# Side-chain preferences of a minibinder against an Fe-S metabolism associated protein

The target is an Fe-S metabolism associated domain-containing protein. Its binding site comprises two helical stretches, one carrying E10, N14, M18 and T21 and the other M26, Q29, A30 and E33, joined by the loop residues V22 and P23.

Target sequence: MTAPAAPLPEKLQNIVGMFKTVPKAMRLQALLEYSRKLPPLPEKYAEHPEFLKPVPECTSPFFLVTEQDDAGRVNLHFKVPEDAPTVRGYAGILHEALSGETPETILNVPDNFYMDMGLTELITPMRLRGMGAILMRLKRDVAGAEG

The starting design is a 94-residue minibinder that meets this site with its second and third helices.

Starting sequence: DDDDDDDDDDFDRRYYAFLKSLLSRYAYLIKIVLSEADDEETEEFLDELEDLFMEFLGAAKEKFKKNPDAAIEAAKAFFRILLRMVKEFLERRR

All structures and binding changes described here are computational predictions, not experimental observations. Substitutions always refer to the binder, and each variant is compared with the parent sequence, the best design up to that point.

## F56W+A74M+R84M

With the parent sequence as the baseline, F56W+A74M+R84M sharply lowers predicted affinity. In the parent, F56 rests on the target's T21 and P23, A74 meets M18 and T21, and R84 lies near the like-charged target R36. The variant has no reliable pose. Enlarging two packed side chains may crowd the interface, but the individual effects cannot be separated.

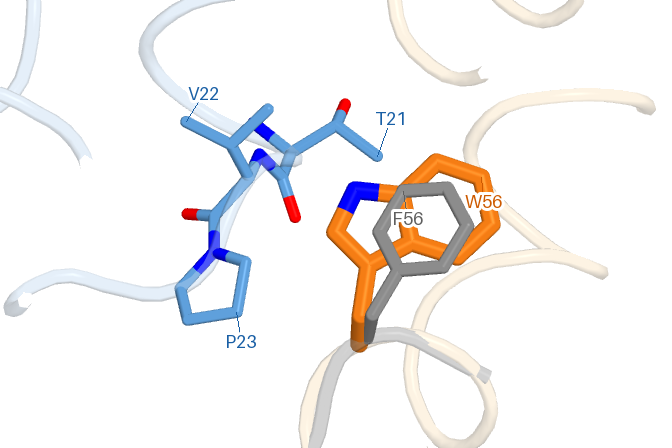
F56W overlaid on the parent's pose beside target T21, V22 and P23, with the old side chain gray, the new one orange and target residues blue. These views use one predicted model apiece and draw its polar contacts as dashes; the description keeps to bonds found in a majority of the models.

## I81V

The I81V variant is predicted to bind more strongly. Valine retains isoleucine's contacts with target M26, Q29 and A30. Elsewhere, binder N67 gains a hydrogen bond to N14 and R80 packs against E33, while E55 loses its hydrogen bond to the K24 backbone and L82 its contact with M26. The shorter side chain may let the helix settle differently. I81V is carried forward.

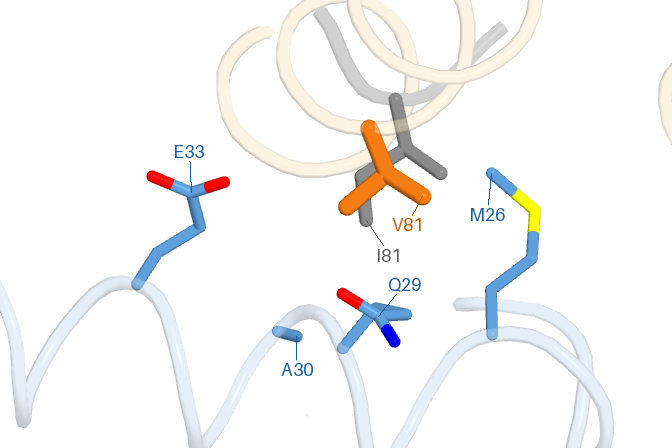
I81V with target M26, Q29, A30 and E33.

## L52N

With L52N in place, the target is predicted to be engaged far worse than by the parent sequence. Leucine covers the target's P23 and M26, whereas the asparagine variant finds no dependable placement. A polar amide is probably a poor partner for these nonpolar side chains.

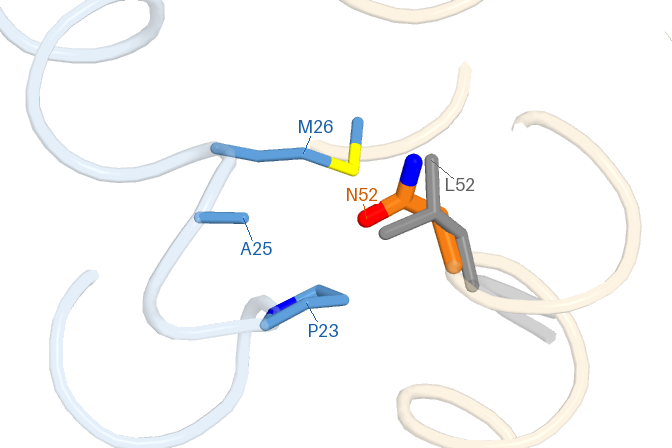
L52N with target P23, A25 and M26.

## A74G

Relative to the parent, A74G greatly reduces computed affinity. The alanine methyl group sits against target M18 and T21, and without it no convincing complex emerges. Glycine both removes this packing and tends to destabilize helices, and either effect could contribute.

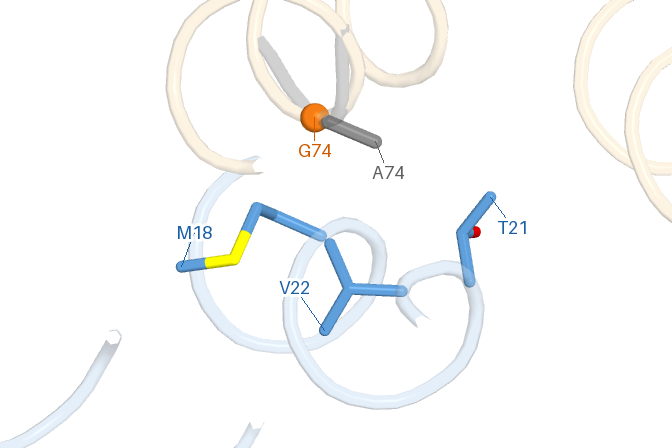
A74G overlaid on the parent's pose, with target M18, T21 and V22.

## L52A+R93L

The L52A+R93L variant is expected to bind much less strongly, and its placement is uncertain. Binder R93 has no stable target contact in the parent, so suspicion falls on L52A, although it is not isolated. Alanine is nonpolar but may be too short to cover the target's P23 and M26.

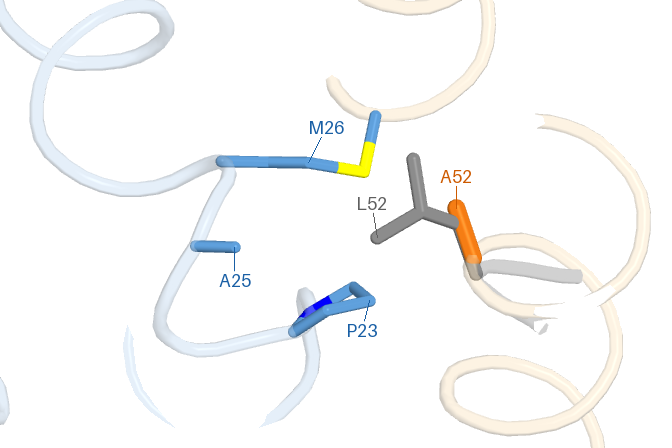
L52A overlaid on the parent's pose, with target P23, A25 and M26.

## F56L+F78M

With F56L+F78M in place, modelled engagement is far poorer than the parent's. Both phenylalanines contact target P23, with F56 also reaching T21 and F78 reaching M26. The variant yields no trustworthy pose. Aromatic rings pack well against proline, which may explain why nonpolar replacements do not suffice, though either substitution could be responsible.

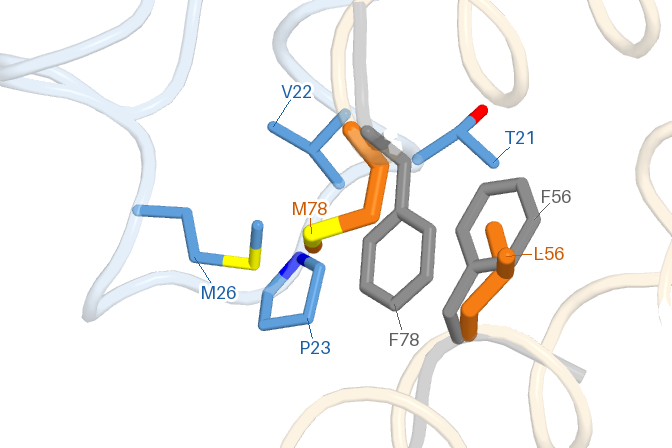
F78M and F56L overlaid on the parent's pose, with target T21, V22, P23 and M26.

## K63Q+D69K+E73L

Against the parent baseline, K63Q+D69K+E73L greatly raises predicted affinity. Q63 keeps lysine's packing on target G17 and T21 and adds a hydrogen bond to T21. D69K replaces a like-charge pairing with target E10 by a salt bridge. Where E73 only grazes the target's N14 and M18, L73 packs against both and against I15.

Each substitution plausibly improves the chemical match, but the gain can be assigned only to the set. All three are carried forward.

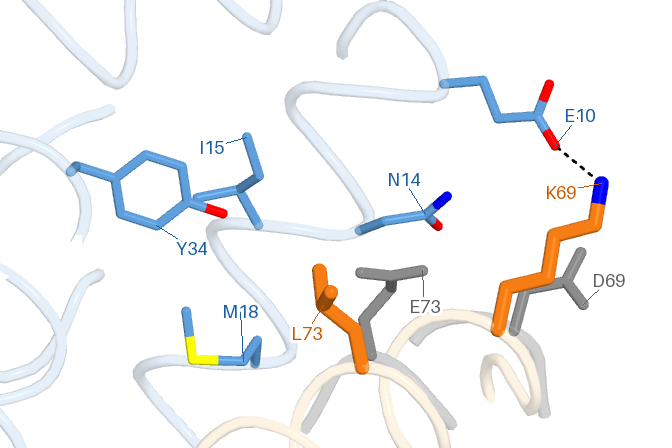
E73L and D69K with target E10, N14, I15, M18 and Y34.

## L52M+Q63H

The L52M+Q63H variant is predicted to bind far less strongly, with no well-defined pose. Flexible methionine may fit target P23 and M26 less snugly than leucine, and the histidine ring may be unable to reproduce glutamine's hydrogen bond to T21. Their contributions remain unresolved.

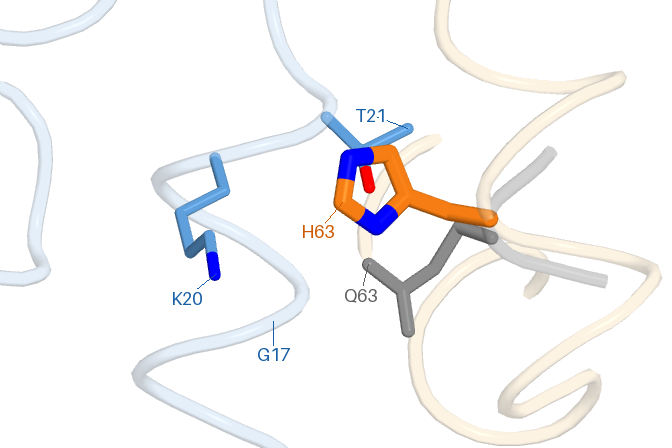
Q63H with target G17, K20 and T21.

## F56N+A70D+M85V

With F56N+A70D+M85V in place, predicted engagement is much worse, and no reliable complex forms. The substitutions remove the ring that covers target T21 and P23, put a charge where A70 meets N14 and G17, and shorten a residue that only brushes M26. The first two seem the likelier causes, since both make packed positions polar.

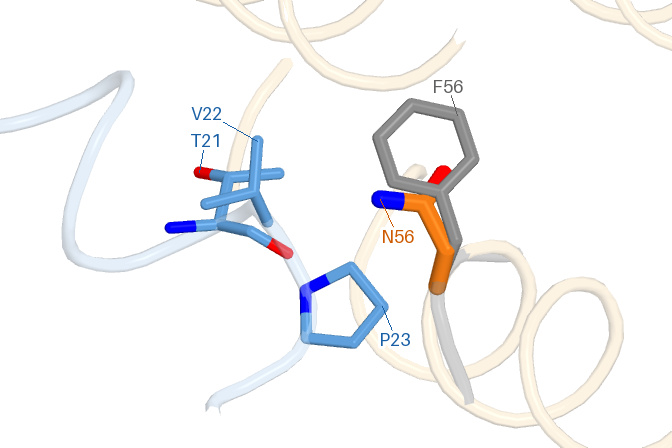
F56N overlaid on the parent's pose, with target T21, V22 and P23.

## A59I+L82I

Compared with the parent, A59I+L82I lowers computed affinity. I59 still contacts target T21 and I82 still contacts M26, but binder L52 loses P23 and Q63 loses G17. Both losses lie on the helix carrying position 59, suggesting that the bulkier residue may push it slightly away; L82I could also contribute.

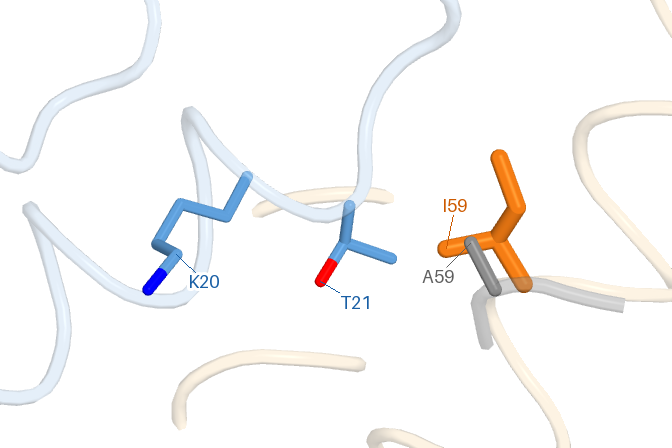
A59I with target K20 and T21.

## A59P+A70L+A74E

The A59P+A70L+A74E variant is expected to bind much more weakly and cannot be placed with confidence. The three alanines lie against the target's N14, G17, M18 and T21. Proline could distort the binder's second helix, leucine could crowd G17, and glutamate would bring a charge against M18.

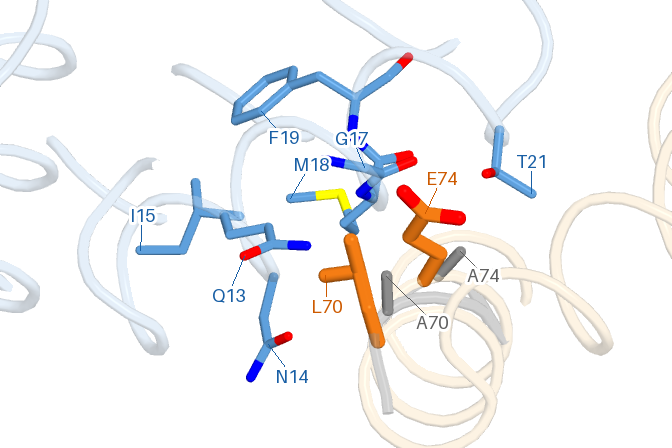
A70L and A74E overlaid on the parent's pose, with target residues including N14, G17, M18 and T21.

## Q63H+V81E+L82F

With Q63H+V81E+L82F in place, the target is predicted to be engaged far worse. The binder adopts a different pose in which none of these positions holds a stable contact. Q63's hydrogen bond to target T21 disappears, as does the packing of V81 and L82 on M26. Charge and added bulk beside that methionine may be unfavorable, although Q63H confounds the interpretation.

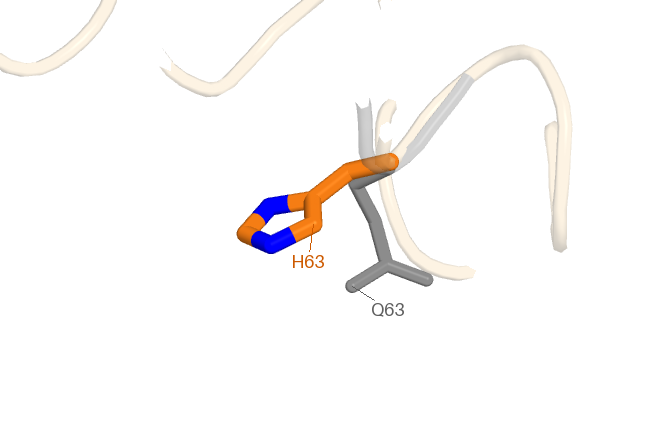
Q63H with the parent binder overlaid on the new pose, where no target residue is close enough to be drawn.

## L52E+A74R+R84K

Taking the parent as the baseline, L52E+A74R+R84K sharply lowers predicted affinity and leaves the pose undetermined. R84K is a conservative change at a residue that only skims target Q29. The other two put charges against P23 and M26 and against M18 and T21, where the cost of shedding water is probably not repaid.

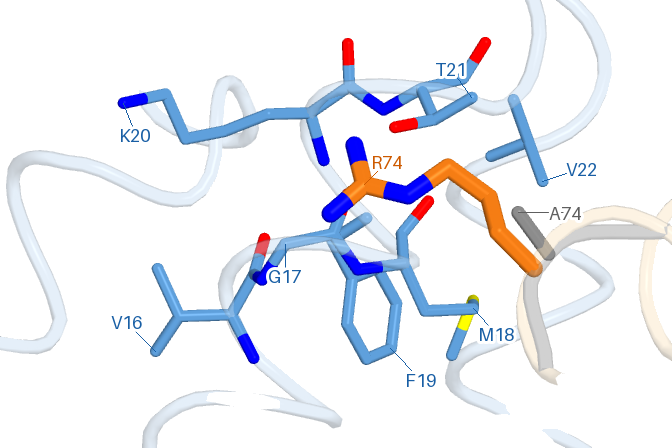
A74R overlaid on the parent's pose, with target residues V16 through V22.

## A77M+R80K

The A77M+R80K variant is predicted to bind more strongly. A77 touches only target M18, whereas M77 also reaches V22, A30, E33 and Y34, apparently filling space between the target's two helical stretches. K80 packs against E33 as arginine does. The new contacts point to methionine, although it is not tested alone. Both substitutions are carried forward.

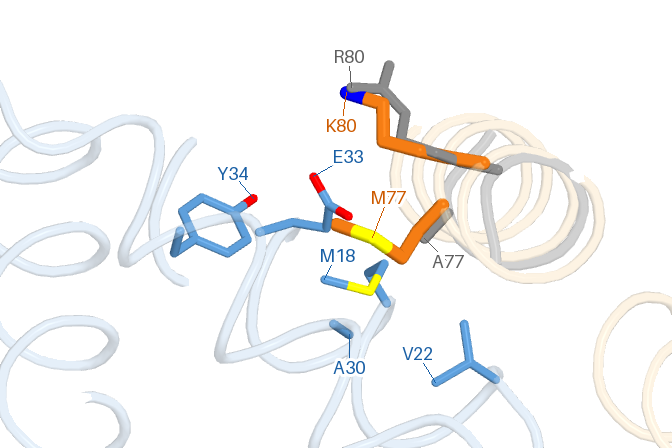
A77M and R80K with target M18, V22, A30, E33 and Y34.

## A74F

With A74F in place, modelled engagement is far worse than the parent's. The ring keeps alanine's contacts with target M18 and T21 and adds N14 and G17, while binder V81 gains A30. However, the N67–N14 hydrogen bond, the K69–E10 salt bridge and Q63's packing on G17 are lost. Phenylalanine seems to act as a wedge, gaining local contacts at the expense of nearby interactions.

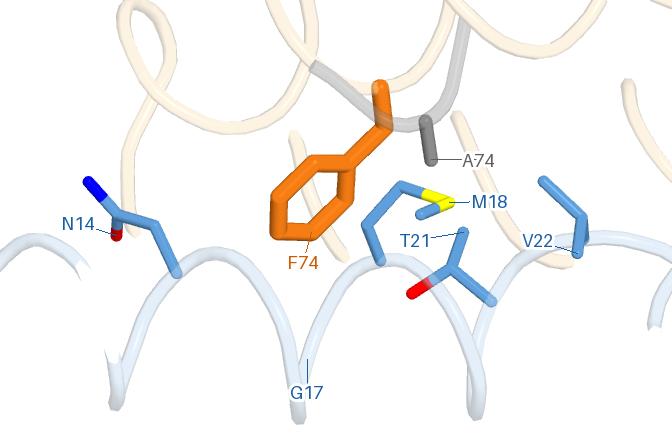
A74F with target N14, G17, M18, T21 and V22.

## L52T+A74K+K80M

Relative to the parent, L52T+A74K+K80M greatly reduces computed affinity, and no dependable pose is found. Threonine offers less nonpolar surface to target P23 and M26, lysine introduces length and charge at M18 and T21, and methionine removes a positive charge beside E33. Any of these could contribute.

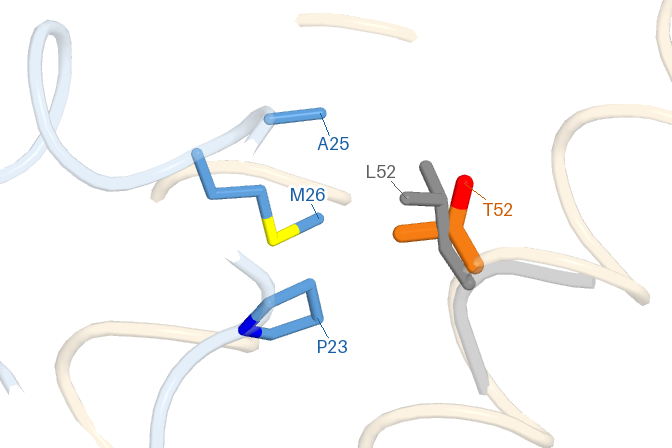
L52T overlaid on the parent's pose, with target P23, A25 and M26.

## A74K

The A74K variant is expected to bind far less strongly. Replacing the methyl group at target M18 and T21 with lysine is enough on its own to leave the binder without a credible placement. Together with the glycine and phenylalanine results, this suggests a space closely matched to alanine.

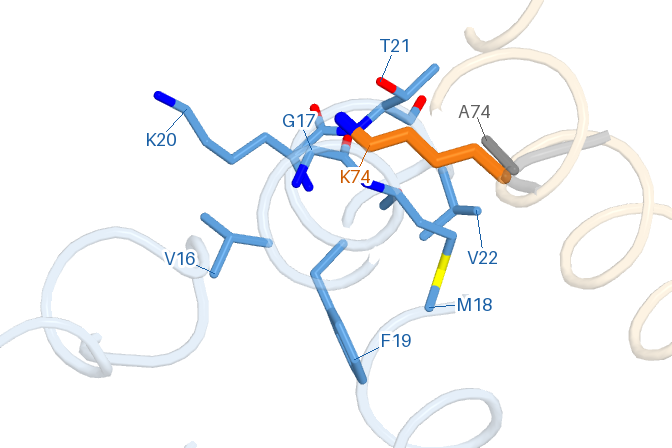
A74K overlaid on the parent's pose, with target residues V16 through V22.

## A60S+L73M+A74I

With A60S+L73M+A74I in place, predicted engagement is much poorer, and the pose is uncertain. In the parent, A60 has only marginal contact with target T21, L73 covers N14, I15 and M18, and A74 meets M18 and T21. Branched isoleucine is plausibly too large for position 74, although the other substitutions cannot be excluded.

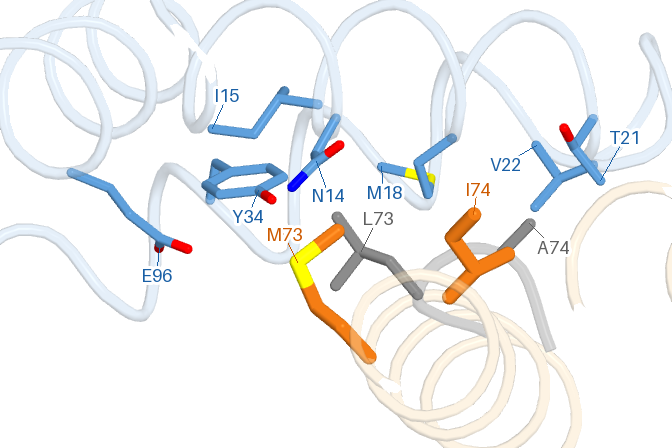
L73M and A74I with target residues including N14, I15, M18, T21 and V22.

## The resulting design

The best design overall carries K63Q+D69K+E73L+A77M+R80K+I81V. It is predicted to bind far better than the starting design, and its interface is modelled with confidence.

Final sequence: DDDDDDDDDDFDRRYYAFLKSLLSRYAYLIKIVLSEADDEETEEFLDELEDLFMEFLGAAKEQFKKNPKAAILAAKMFFKVLLRMVKEFLERRR

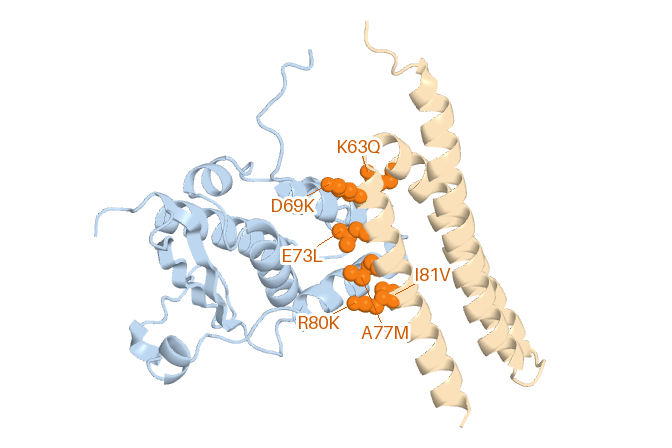
The final complex, with the target pale blue, the binder pale orange and side chains that differ from the start as orange spheres.

## What the target asks of a binder

The predictions favor a closely fitted nonpolar core. Around the target's P23 and M26, this means leucine at binder position 52, phenylalanines at 56 and 78, valine at 81 and leucine at 82. Around target M18, it means leucine at 73 and a long, flexible methionine at 77. Target N14, G17, M18 and T21 are best met by alanines at 59, 70 and 74. The evidence is clearest at 74, where both smaller and larger residues fare far worse.

At the rim, the predictions favor complementary polar groups: Q63 and N67 hydrogen-bond to target T21 and N14, K69 pairs with E10, and K80 and R84 meet E33. R84 forms a salt bridge there, though it remains near the like-charged target R36.

The changes to avoid are polar or charged residues in the core, shortening of L52, loss of the aromatic pair, bulk at the close-packed alanines, and glycine or proline in their place. Many of these preferences rest on combined substitutions and therefore hold more firmly as a pattern than residue by residue.